The target is the chromosome segregation protein ParM from bacteria, with this sequence: MVRLSSTQNDVLFILYAIEAGGKAQPVPGVKILEMINSSRHSGIHGTNFRTSCHTLVENGLLSKYRNPSLKLAFKLTEDGRERAGEIYRKRLEEDQEK
The starting antibody, heavy chain then light chain, each numbered sequentially from its first residue: VH: DVQLQESGPSLVKPSQTLSLTCSVTGDYIFANLWSWIRKFPGNRLEYMGYVDIFIDKLYNPSLKSRISITRDTSKNQYYLDLNSVTTEDTATYYCANKDLDYWGQGTLVTVSA VL: DIVLTQSPATLSVTPGNSVSLSCRASQSVSNNLHWYQQKSHESPRLLIKAASTRESGIPSRFSGSGSGTDFTLSINSVETEDFGMYFCQQSLTKLYTFGGGTKLEIK

Structure prediction before any mutation:
């Protein structure tokens, strides 16, 4: 099983939560980064974010898309959704055990 | 572009649990961090706490273990539970986003026997 | 907690005159200080963010200044719709705190 960085876990988590909230379209990378940095007090650098997203694409967990302005967007693959769902459910279980 | 609305009972008896819902609509409804704030009679504002998209939470220590803020991402709803209320919890309750530039209209909750 | 102290508690002014409202933080918040207006039966409205940046749609007679621990909201030529409560709020820490407010009322 491929180990994921904390940034990669956050990306998968966010995309899973967005789909759970009813949005199934690809999400611009800049919006994903914005959401991570709004929630995490210590933000992440854009270079590390971009590298993490490309690694997730290489590992078959994300699909990459370009919008009309040539900005990158991402969506969970089926494998990505399965992995993200495990991360999401584990977090919910940890929250309820407290 | 983002709209928030509080809902719940306007009257709660002492020792009961105050339960409120914040419903969020608009672009970026999956926004990162949603807050609860209350305004007491006499115009004092108190930041109660937040829950973020990762289900991480922060609670005002003045509320000790009485407060719980949760979310249901599939419904785009955020919940406030405040246990063991007293008349001193009478306030107008607001939900708001991270930057406090979007606020709900507020709901007055009176705690009275 | 970072305590924000607003003064004066009440400020009476004749429309057309200018006023300044003070907010003092118990420790430096850099420029992480924001100003809100709240009129009766309304939700707070953000006026000034990051000490001096006026929010979209806010009249130019409102301005903010200061950094660190001492902050000022200035209202040039107060208009009748400006009366109400004014609050400062810090966002340096995750636990936001508010000042006690200044009531701006007609003289």
């Amino acid at each position: 099983m491929v180990r994921l960085s904390s940034t990669q876990n956050d990306v998968l988590f966010i995309l899973y939560a967005i789909e759970a909230g009813g949005k199934a379209q690809p999400v611009p990378g800049v919006k994903i980064l914005e959401m991570i940095n709004s929630s995490r007090h210590s933000g992440i650098h854009g270079t590390n974010f971009r590298t993490s997203c490309h690694t997730l694409v290489e590992n078959g967990l994300l699909s990459k898309y370009r919008n009309p302005s040539l900005k990158l967007a991402f969506k969970l693959t089926e494998d990505g959704r399965e992995r993200a769902g495990e991360i999401y459910r584990k977090r919910l279980e940890e929250d309820q055990e407290k | 572009d983002v709209q928030l609305q509080e809902s719940g009972p306007s009257l709660v008896k002492p020792s009961q649990t105050l339960s409120l819902t914040c419903s969020v609509t608009g672009d970026y409804i999956f926004a990162n961090l949603w807050s609860w704030i209350r305004k007491f009679p006499g115009n004092r504002l108190e930041y109660m706490g937040y829950v973020d998209i990762f289900i991480d939470k922060l609670y005002n220590p003045s509320l000790k273990s009485r407060i719980s803020i949760t979310r249901d991402t599939s419904k785009n709803q955020y919940y406030l539970d405040l246990n063991s209320v007293t008349t001193e919890d009478t306030a107008t309750y607001y939900c708001a986003n991270k930057d406090l530039d979007y606020w709900g209209q507020g709901t007055l909750v009176t705690v009275s026997a | 907690d970072i305590v924000l102290t607003q003064s004066p508690a009440t400020l009476s002014v004749t429309p057309g005159n200018s006023v300044s409202l003070s907010c003092r933080a118990s420790q430096s918040v850099s420029n992480n200080l924001h100003w809100y207006q709240q009129k009766s039966h309304e939700s707070p409205r953000l006026l000034i963010k990051a000490a001096s940046t006026r929010e979209s749609g806010i009249p130019s007679r409102f301005s903010g200044s200061g950094s660190g621990t001492d902050f000022t909201l200035s209202i040039n030529s107060v208009e009748t719709e400006d009366f109400g409560m004014y609050f400062c709020q810090q966002s340096l820490t995750k636990l936001y705190t508010f000042g006690g407010g200044t009531k701006l009322e007609i003289k």
The structures and binding effects described here are all computed, not measured, so experiments could tell a different story.

Take the starting antibody as the template and make four heavy-chain mutations: I29L, N32H and L33Y in CDR-H1, and D52N in CDR-H2. I29 has no steady contact, N32 lies against the target's M35 and hydrogen-bonds to its S38, and L33 and D52 only graze S38 and S39. What should the set do? Together the mutations are predicted to be helpful, and all four enter the template. L29 now rests on the target's I18 and M35, H32 keeps both of N32's contacts, Y33 still only grazes S38, and N52 hydrogen-bonds to the backbone of S39. The new greasy contact and the new hydrogen bond may both contribute, but the trial cannot separate them.

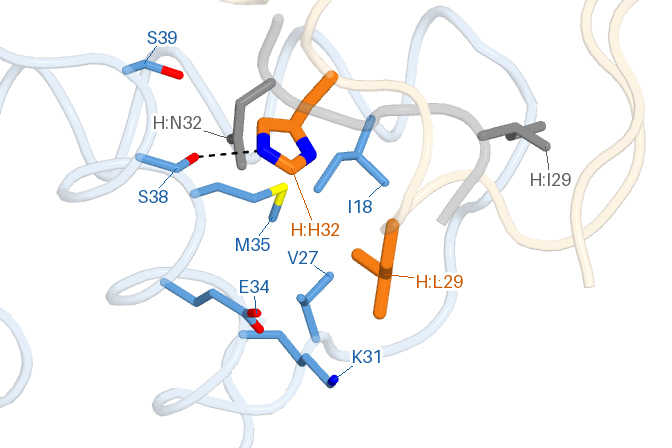
Heavy-chain N32H and I29L near the target's I18, M35 and S38, with old side chains gray, new ones orange and target residues blue. Throughout, dashed lines are the polar contacts of just the one model drawn; the text counts only contacts that most of the models share.

Can the heavy chain accept Y28W, L29V, F54K and Y59H together? In the template, Y28 touches the target's I18 and K23, and L29 touches I18 and M35. F54, in CDR-H2, covers D10, F13, I14, I36, S39 and R40, and its backbone hydrogen-bonds to R91. Y59 has no steady contact. The combination is predicted to destabilize the complex strongly, so the template stays. The model offers no reliable placement for the new residues. One plausible problem is K54, which brings a charge to a largely greasy site, though the other three mutations share the suspicion.

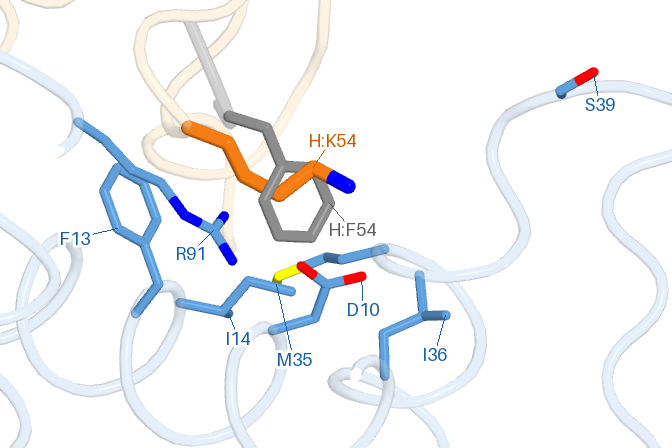
Heavy-chain F54K beside the target's D10, F13, I14 and I36.

What if F54 becomes tyrosine instead, alongside heavy-chain H32S, N52L and Y59G? H32 touches the target's M35 and S38, N52 bonds to the backbone of S39, F54 fills its greasy site, and Y59 remains without steady contact. This set is computed to be highly unfavorable, and the template is unchanged. Again the modelled pose is too uncertain to read new contacts from. Leucine's side chain cannot form the hydrogen bond that N52 makes, which may be part of the cost, but four changes came at once.

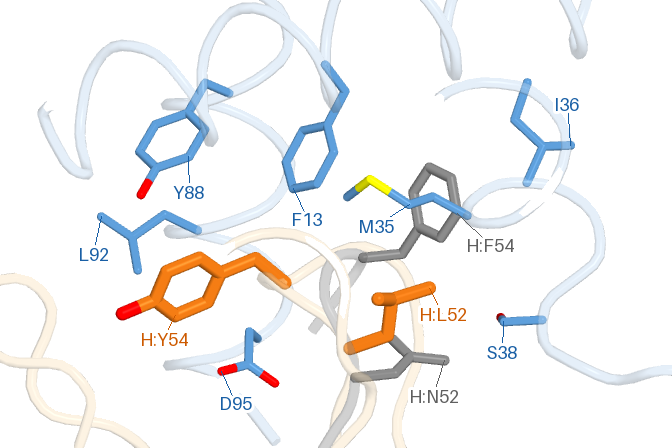
Heavy-chain F54Y and N52L, with the target's F13, M35, I36 and S38 among the residues drawn.

Now turn to the light chain: does K94R in CDR-L3 matter? K94 has no steady contact with the target in this template. The mutation is predicted to be harmless, and the template keeps K94. R94 makes no steady contact either. Exchanging one positively charged residue for another, away from the target, would be expected to change little.

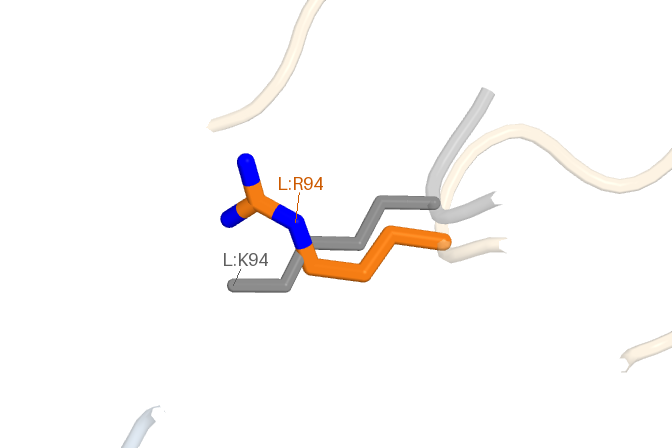
Light-chain K94R, with no target residue close enough to be drawn.

How does the heavy chain respond to Y33D, I53V, F54Y and Y59F? Y33 grazes the target's S38, I53 in CDR-H2 sits on I14 and A17, F54 covers its wide patch, and Y59 touches nothing steadily. As a group, these mutations are predicted to be very harmful, so none is kept. No dependable pose emerges. Tyrosine at 54 adds a polar hydroxyl to a ring that faces mostly greasy residues, a possible reason, though the trial does not isolate it.

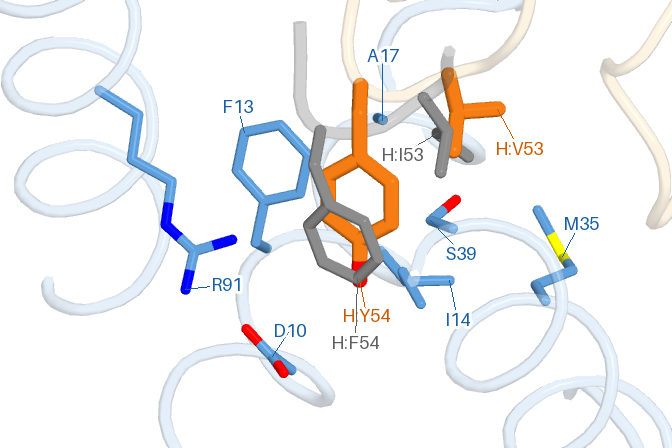
Heavy-chain F54Y and I53V around the target's D10, F13, I14 and A17.

Would larger side chains grip better? Try heavy-chain Y28W, Y33W and I53Y, together with N52L. The residues being replaced touch the target's I18 and K23 (Y28), S38 (Y33, lightly), I14 and A17 (I53), and S39 (N52, which also bonds to its backbone). The answer is a large predicted destabilization of the complex, and the template stands. Where the new side chains would settle is unclear. Three of them are bulkier than their predecessors, so crowding is a reasonable guess, with the loss of N52 as another candidate.

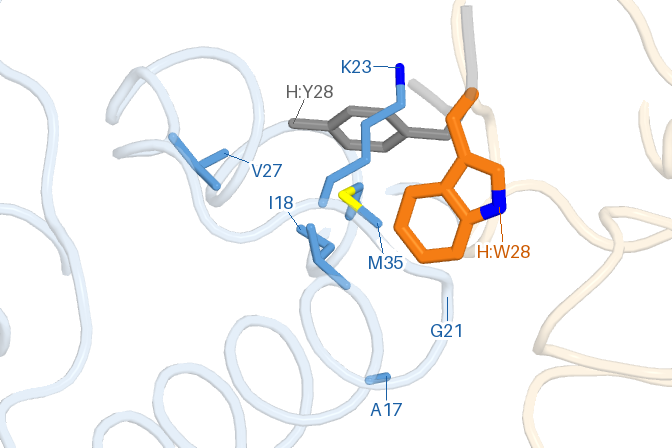
Heavy-chain Y28W near the target's A17, I18, K23 and M35.

What is the I53 side chain worth by itself? The heavy-chain mutation I53G removes it, and with it the source of the contacts to the target's I14 and A17. This single mutation is computed to be highly unfavorable, and I53 remains in the template. The model no longer settles on a trustworthy pose. Because nothing else changed, the predicted harm belongs to this position, probably because glycine has no greasy side chain to cover I14 and A17.

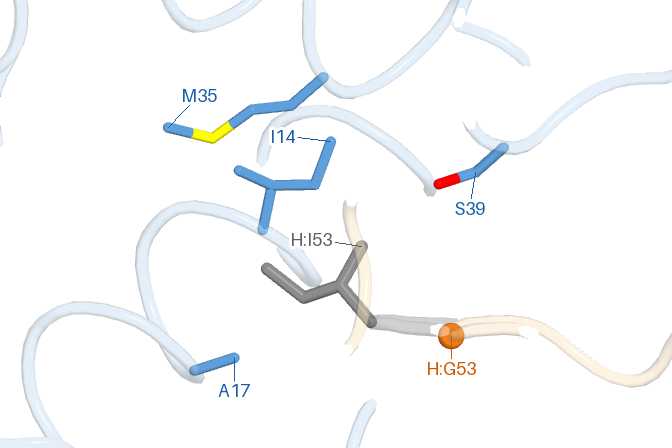
Heavy-chain I53G beside the target's I14, A17, M35 and S39.

Consider heavy-chain Y28V, N52K, K57R and Y59L. Y28 lies on the target's I18 and K23, N52 bonds to the backbone of S39, K57 in CDR-H2 forms a salt bridge with D95, and Y59 has no steady contact. Is this a safe exchange? It is predicted to be very harmful, and the template does not move. The new contacts cannot be read with confidence. K57R keeps the positive charge that suits D95, so suspicion leans toward the other mutations, such as the one placing a charged lysine where neutral N52 bonded, but that remains a guess.

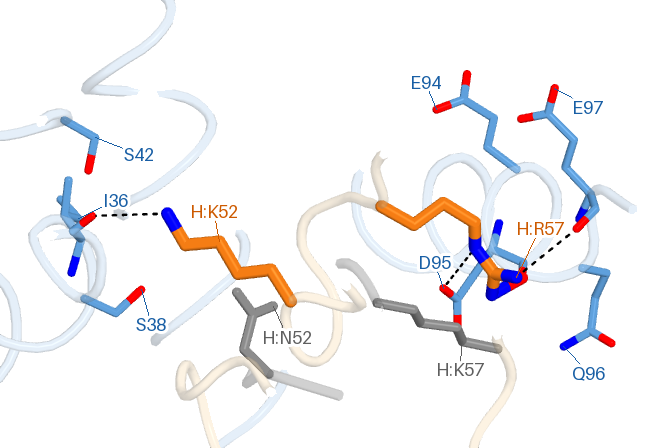
Heavy-chain N52K and K57R, with the target's S38 and D95 among the residues drawn.

Position 54 has so far changed only in company. What does heavy-chain F54L do alone, given that F54 touches the target's D10, F13, I14, I36, S39 and R40 and has a backbone hydrogen bond to R91? It is predicted to stabilize the complex, and L54 joins the template. L54 keeps D10, F13 and I14 but gives up the rest. Nearby, I55 loses its contacts with R91 and D56 its salt bridge with R40, while N52 hydrogen-bonds to S38 and S39 and I53 reaches M35. The smaller, still greasy leucine may let its neighbors settle better, although the contacts alone do not fully explain the gain.

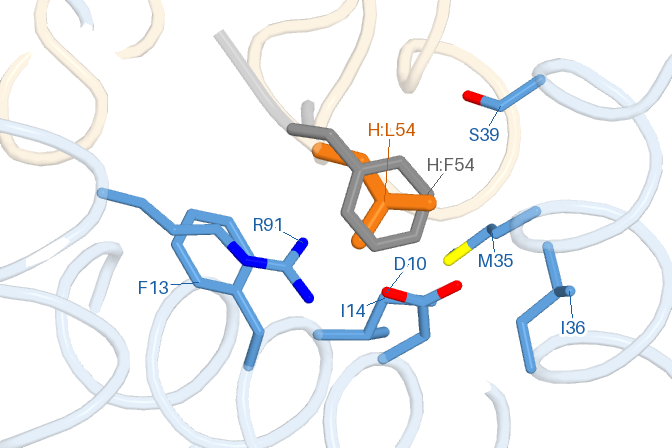
Heavy-chain F54L beside the target's D10, F13, I14, I36 and R91.

With L54 in place, can the heavy chain take Y28Q, F30W, Y33E and I53S? Y28 still touches the target's I18 and K23, F30 only grazes K31, Y33 now rests on S38, and I53 covers I14, A17 and M35. The set is computed to be highly unfavorable and is discarded. Its pose is not reliable enough to interpret. S53 is small and polar where a greasy side chain seems to be needed, which agrees with the harm predicted for I53G, but the other three mutations may also contribute.

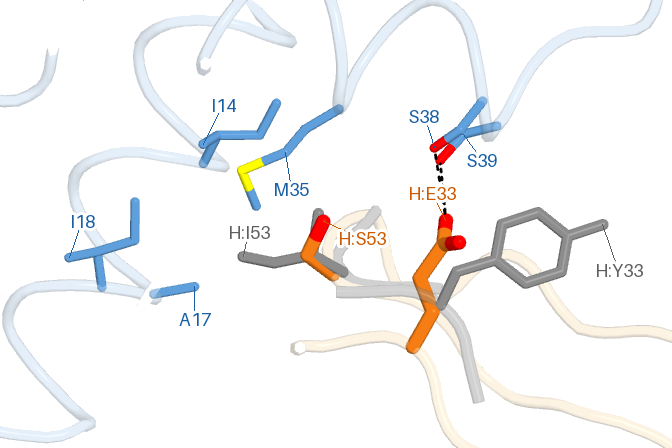
Heavy-chain I53S and Y33E near the target's I14, A17, M35 and S38.

Light-chain K94 now does more than before: its side chain hydrogen-bonds to the backbone of the target's S38 and S39. Does K94R still pass unnoticed? Yes, it is again predicted to be harmless, and K94 stays in the template. R94 merely grazes S39, so the two hydrogen bonds appear to count for little in the prediction, while the positive charge is preserved.

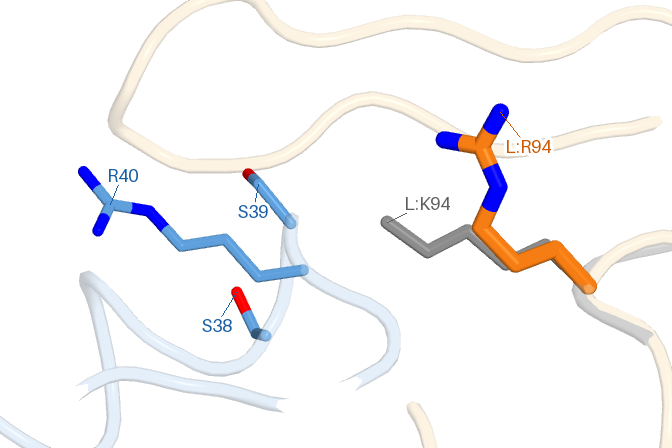
Light-chain K94R near the target's S38, S39 and R40.

What follows from heavy-chain Y28Q, H32A and I53V combined with light-chain K94Y? The old residues touch the target's I18 and K23 (Y28), M35 (H32), I14, A17 and M35 (I53), and the backbone of S38 and S39 (K94). Together the mutations are predicted to destabilize the complex strongly, leaving the template as it was. The new contacts cannot be trusted. Alanine is much smaller than histidine and may leave M35 poorly covered, but no single mutation can be blamed.

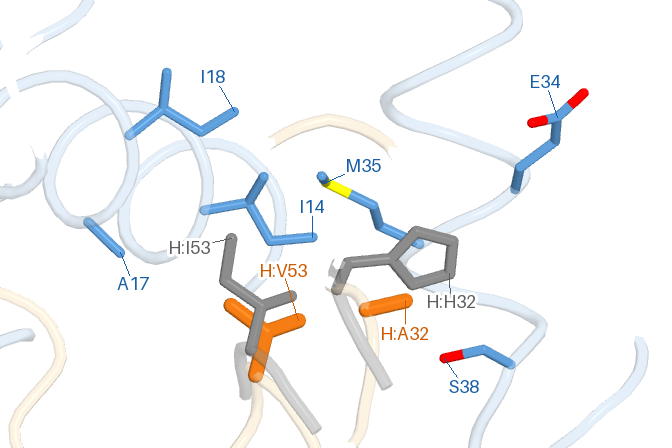
Heavy-chain I53V and H32A around the target's I14, A17, M35 and S38.

Next come heavy-chain F30R, A31L and I55L with light-chain K94R. F30 barely meets the target's K31, A31 has no steady contact, I55 covers F13, L92 and D95, and K94 bonds to the backbone of S38 and S39. Do these mutations add up to anything? They are computed to be favorable, and all four join the template. L55 keeps I55's contacts and adds R91, while R94 bonds to the backbone of S39. R30 and L31 touch nothing steadily, yet Y50 now rests on S39 and D56 hydrogen-bonds to it. Since K94R alone was harmless in this same template, the gain probably comes from the heavy chain, perhaps through L55's greasy contacts.

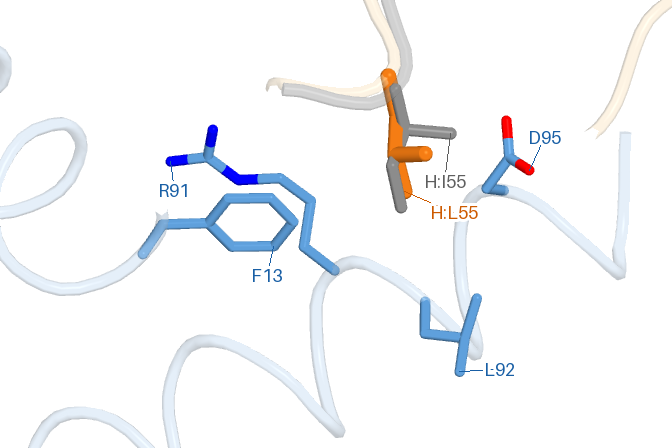
Heavy-chain I55L beside the target's F13, R91, L92 and D95.

Suppose phenylalanine returns through heavy-chain L54F, joined by Y28S, L29V and light-chain L92Y. Y28 touches the target's I18 and K23, L29 touches K31, L54 covers D10, F13 and I14, and L92 has no steady contact. Is more reach better? The set is predicted to be very harmful, and the template holds. F54 does regain I36, S39, R40 and R91, and the backbone of Y92 bonds to H41. But the whole pose shifts, S28 and V29 lose steady contact, and N52 loses its hydrogen bonds. Serine is probably too small to replace Y28's ring, though the mutations cannot be separated.

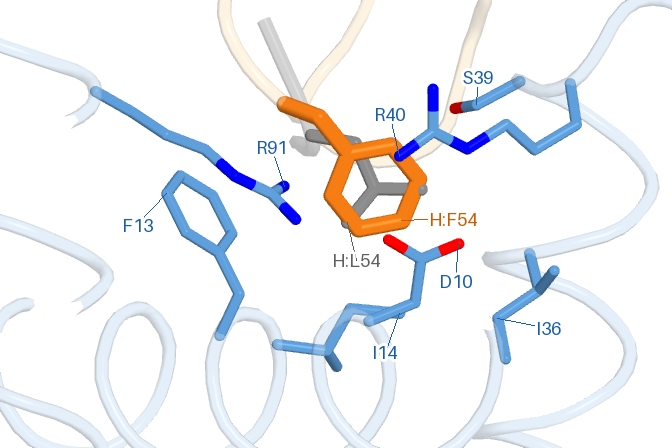
Heavy-chain L54F among the target's D10, F13, I14, I36 and R40.

Can light-chain R94 go back to lysine? Its side chain bonds to the backbone of the target's S39, and the mutation is R94K alone. This too is predicted to be harmless, so the template keeps R94. K94 bonds to the backbone of S38 instead and touches R40; heavy-chain I53 gains I18, while Y50 loses S39. Either positively charged residue seems to serve equally well.

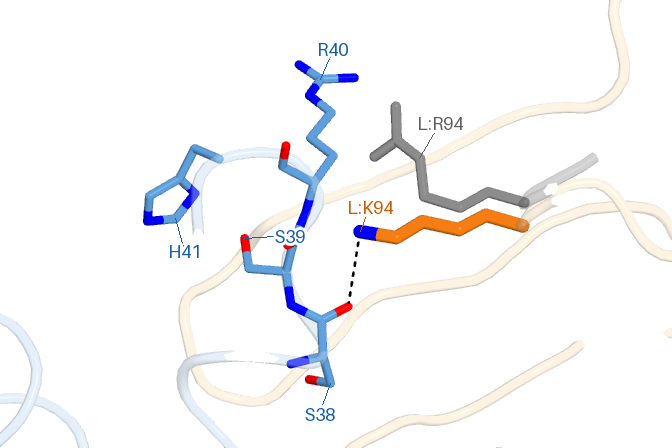
Light-chain R94K near the target's S38, S39, R40 and H41.

Finally, what happens when R94K is joined by heavy-chain H32N, Y33L and L54F? H32 lies on the target's M35, Y33 on S38, and L54 on D10, F13 and I14, while R94 bonds to the backbone of S39. The combination is computed to be highly unfavorable, so the template is retained. N32 hydrogen-bonds to S38, S39 and the backbone of M35, and F54 recovers I36, S39 and R40. L33, however, has no steady contact, and Y50 loses S39. As R94K alone was harmless, the heavy-chain mutations are the likelier cause, perhaps including the loss of tyrosine's polar, aromatic side chain beside S38.

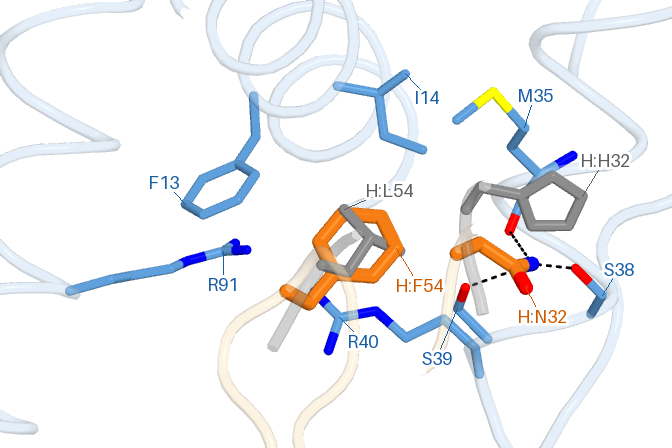
Heavy-chain L54F and H32N near the target's F13, I14, M35, S38 and S39.

The template now standing is the overall best, predicted to be far better than the starting antibody: VH: DVQLQESGPSLVKPSQTLSLTCSVTGDYLRLHYWSWIRKFPGNRLEYMGYVNILLDKLYNPSLKSRISITRDTSKNQYYLDLNSVTTEDTATYYCANKDLDYWGQGTLVTVSA VL: DIVLTQSPATLSVTPGNSVSLSCRASQSVSNNLHWYQQKSHESPRLLIKAASTRESGIPSRFSGSGSGTDFTLSINSVETEDFGMYFCQQSLTRLYTFGGGTKLEIK

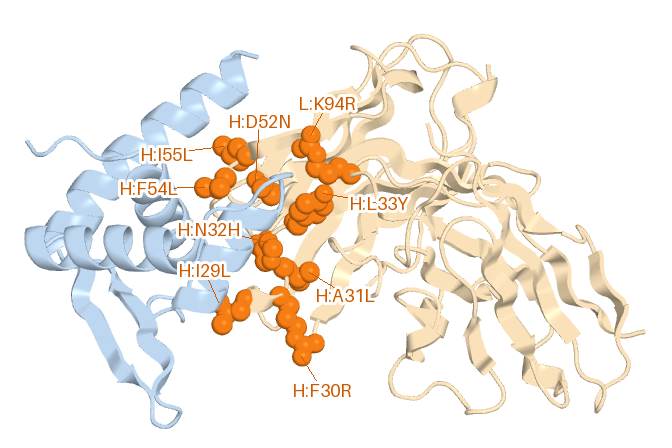
The whole final complex, with the target pale blue, the antibody pale orange and the side chains that differ from the start shown as orange spheres.

What, then, do the predictions favor against this target? Chiefly, a greasy center in CDR-H2. Isoleucine at heavy-chain 53 covers the target's I14, A17 and M35, and removing its side chain alone is predicted to be very harmful. Leucine at 54 suits D10, F13 and I14 better than phenylalanine does in the one direct comparison; lysine and tyrosine there appear only in harmful groups. Leucine at 55 accompanies a gain but is not isolated.

Around that center, polar and charged residues fit the edges: N52 and D56 bond to S39, N52 also to S38, and K57 pairs with D95. In CDR-H1, the predictions favor keeping Y28 on I18 and K23, H32 on M35, and Y33 on S38. Their replacements failed only in groups, so the need for each is likely rather than shown. Light-chain 94 accepts lysine or arginine equally. What to avoid is stripping the greasy side chain from 53, and, more tentatively, placing charge at 54 or changing several contact residues at once. Nor should contacts simply be counted: L54 touches less than F54, yet is predicted to bind better.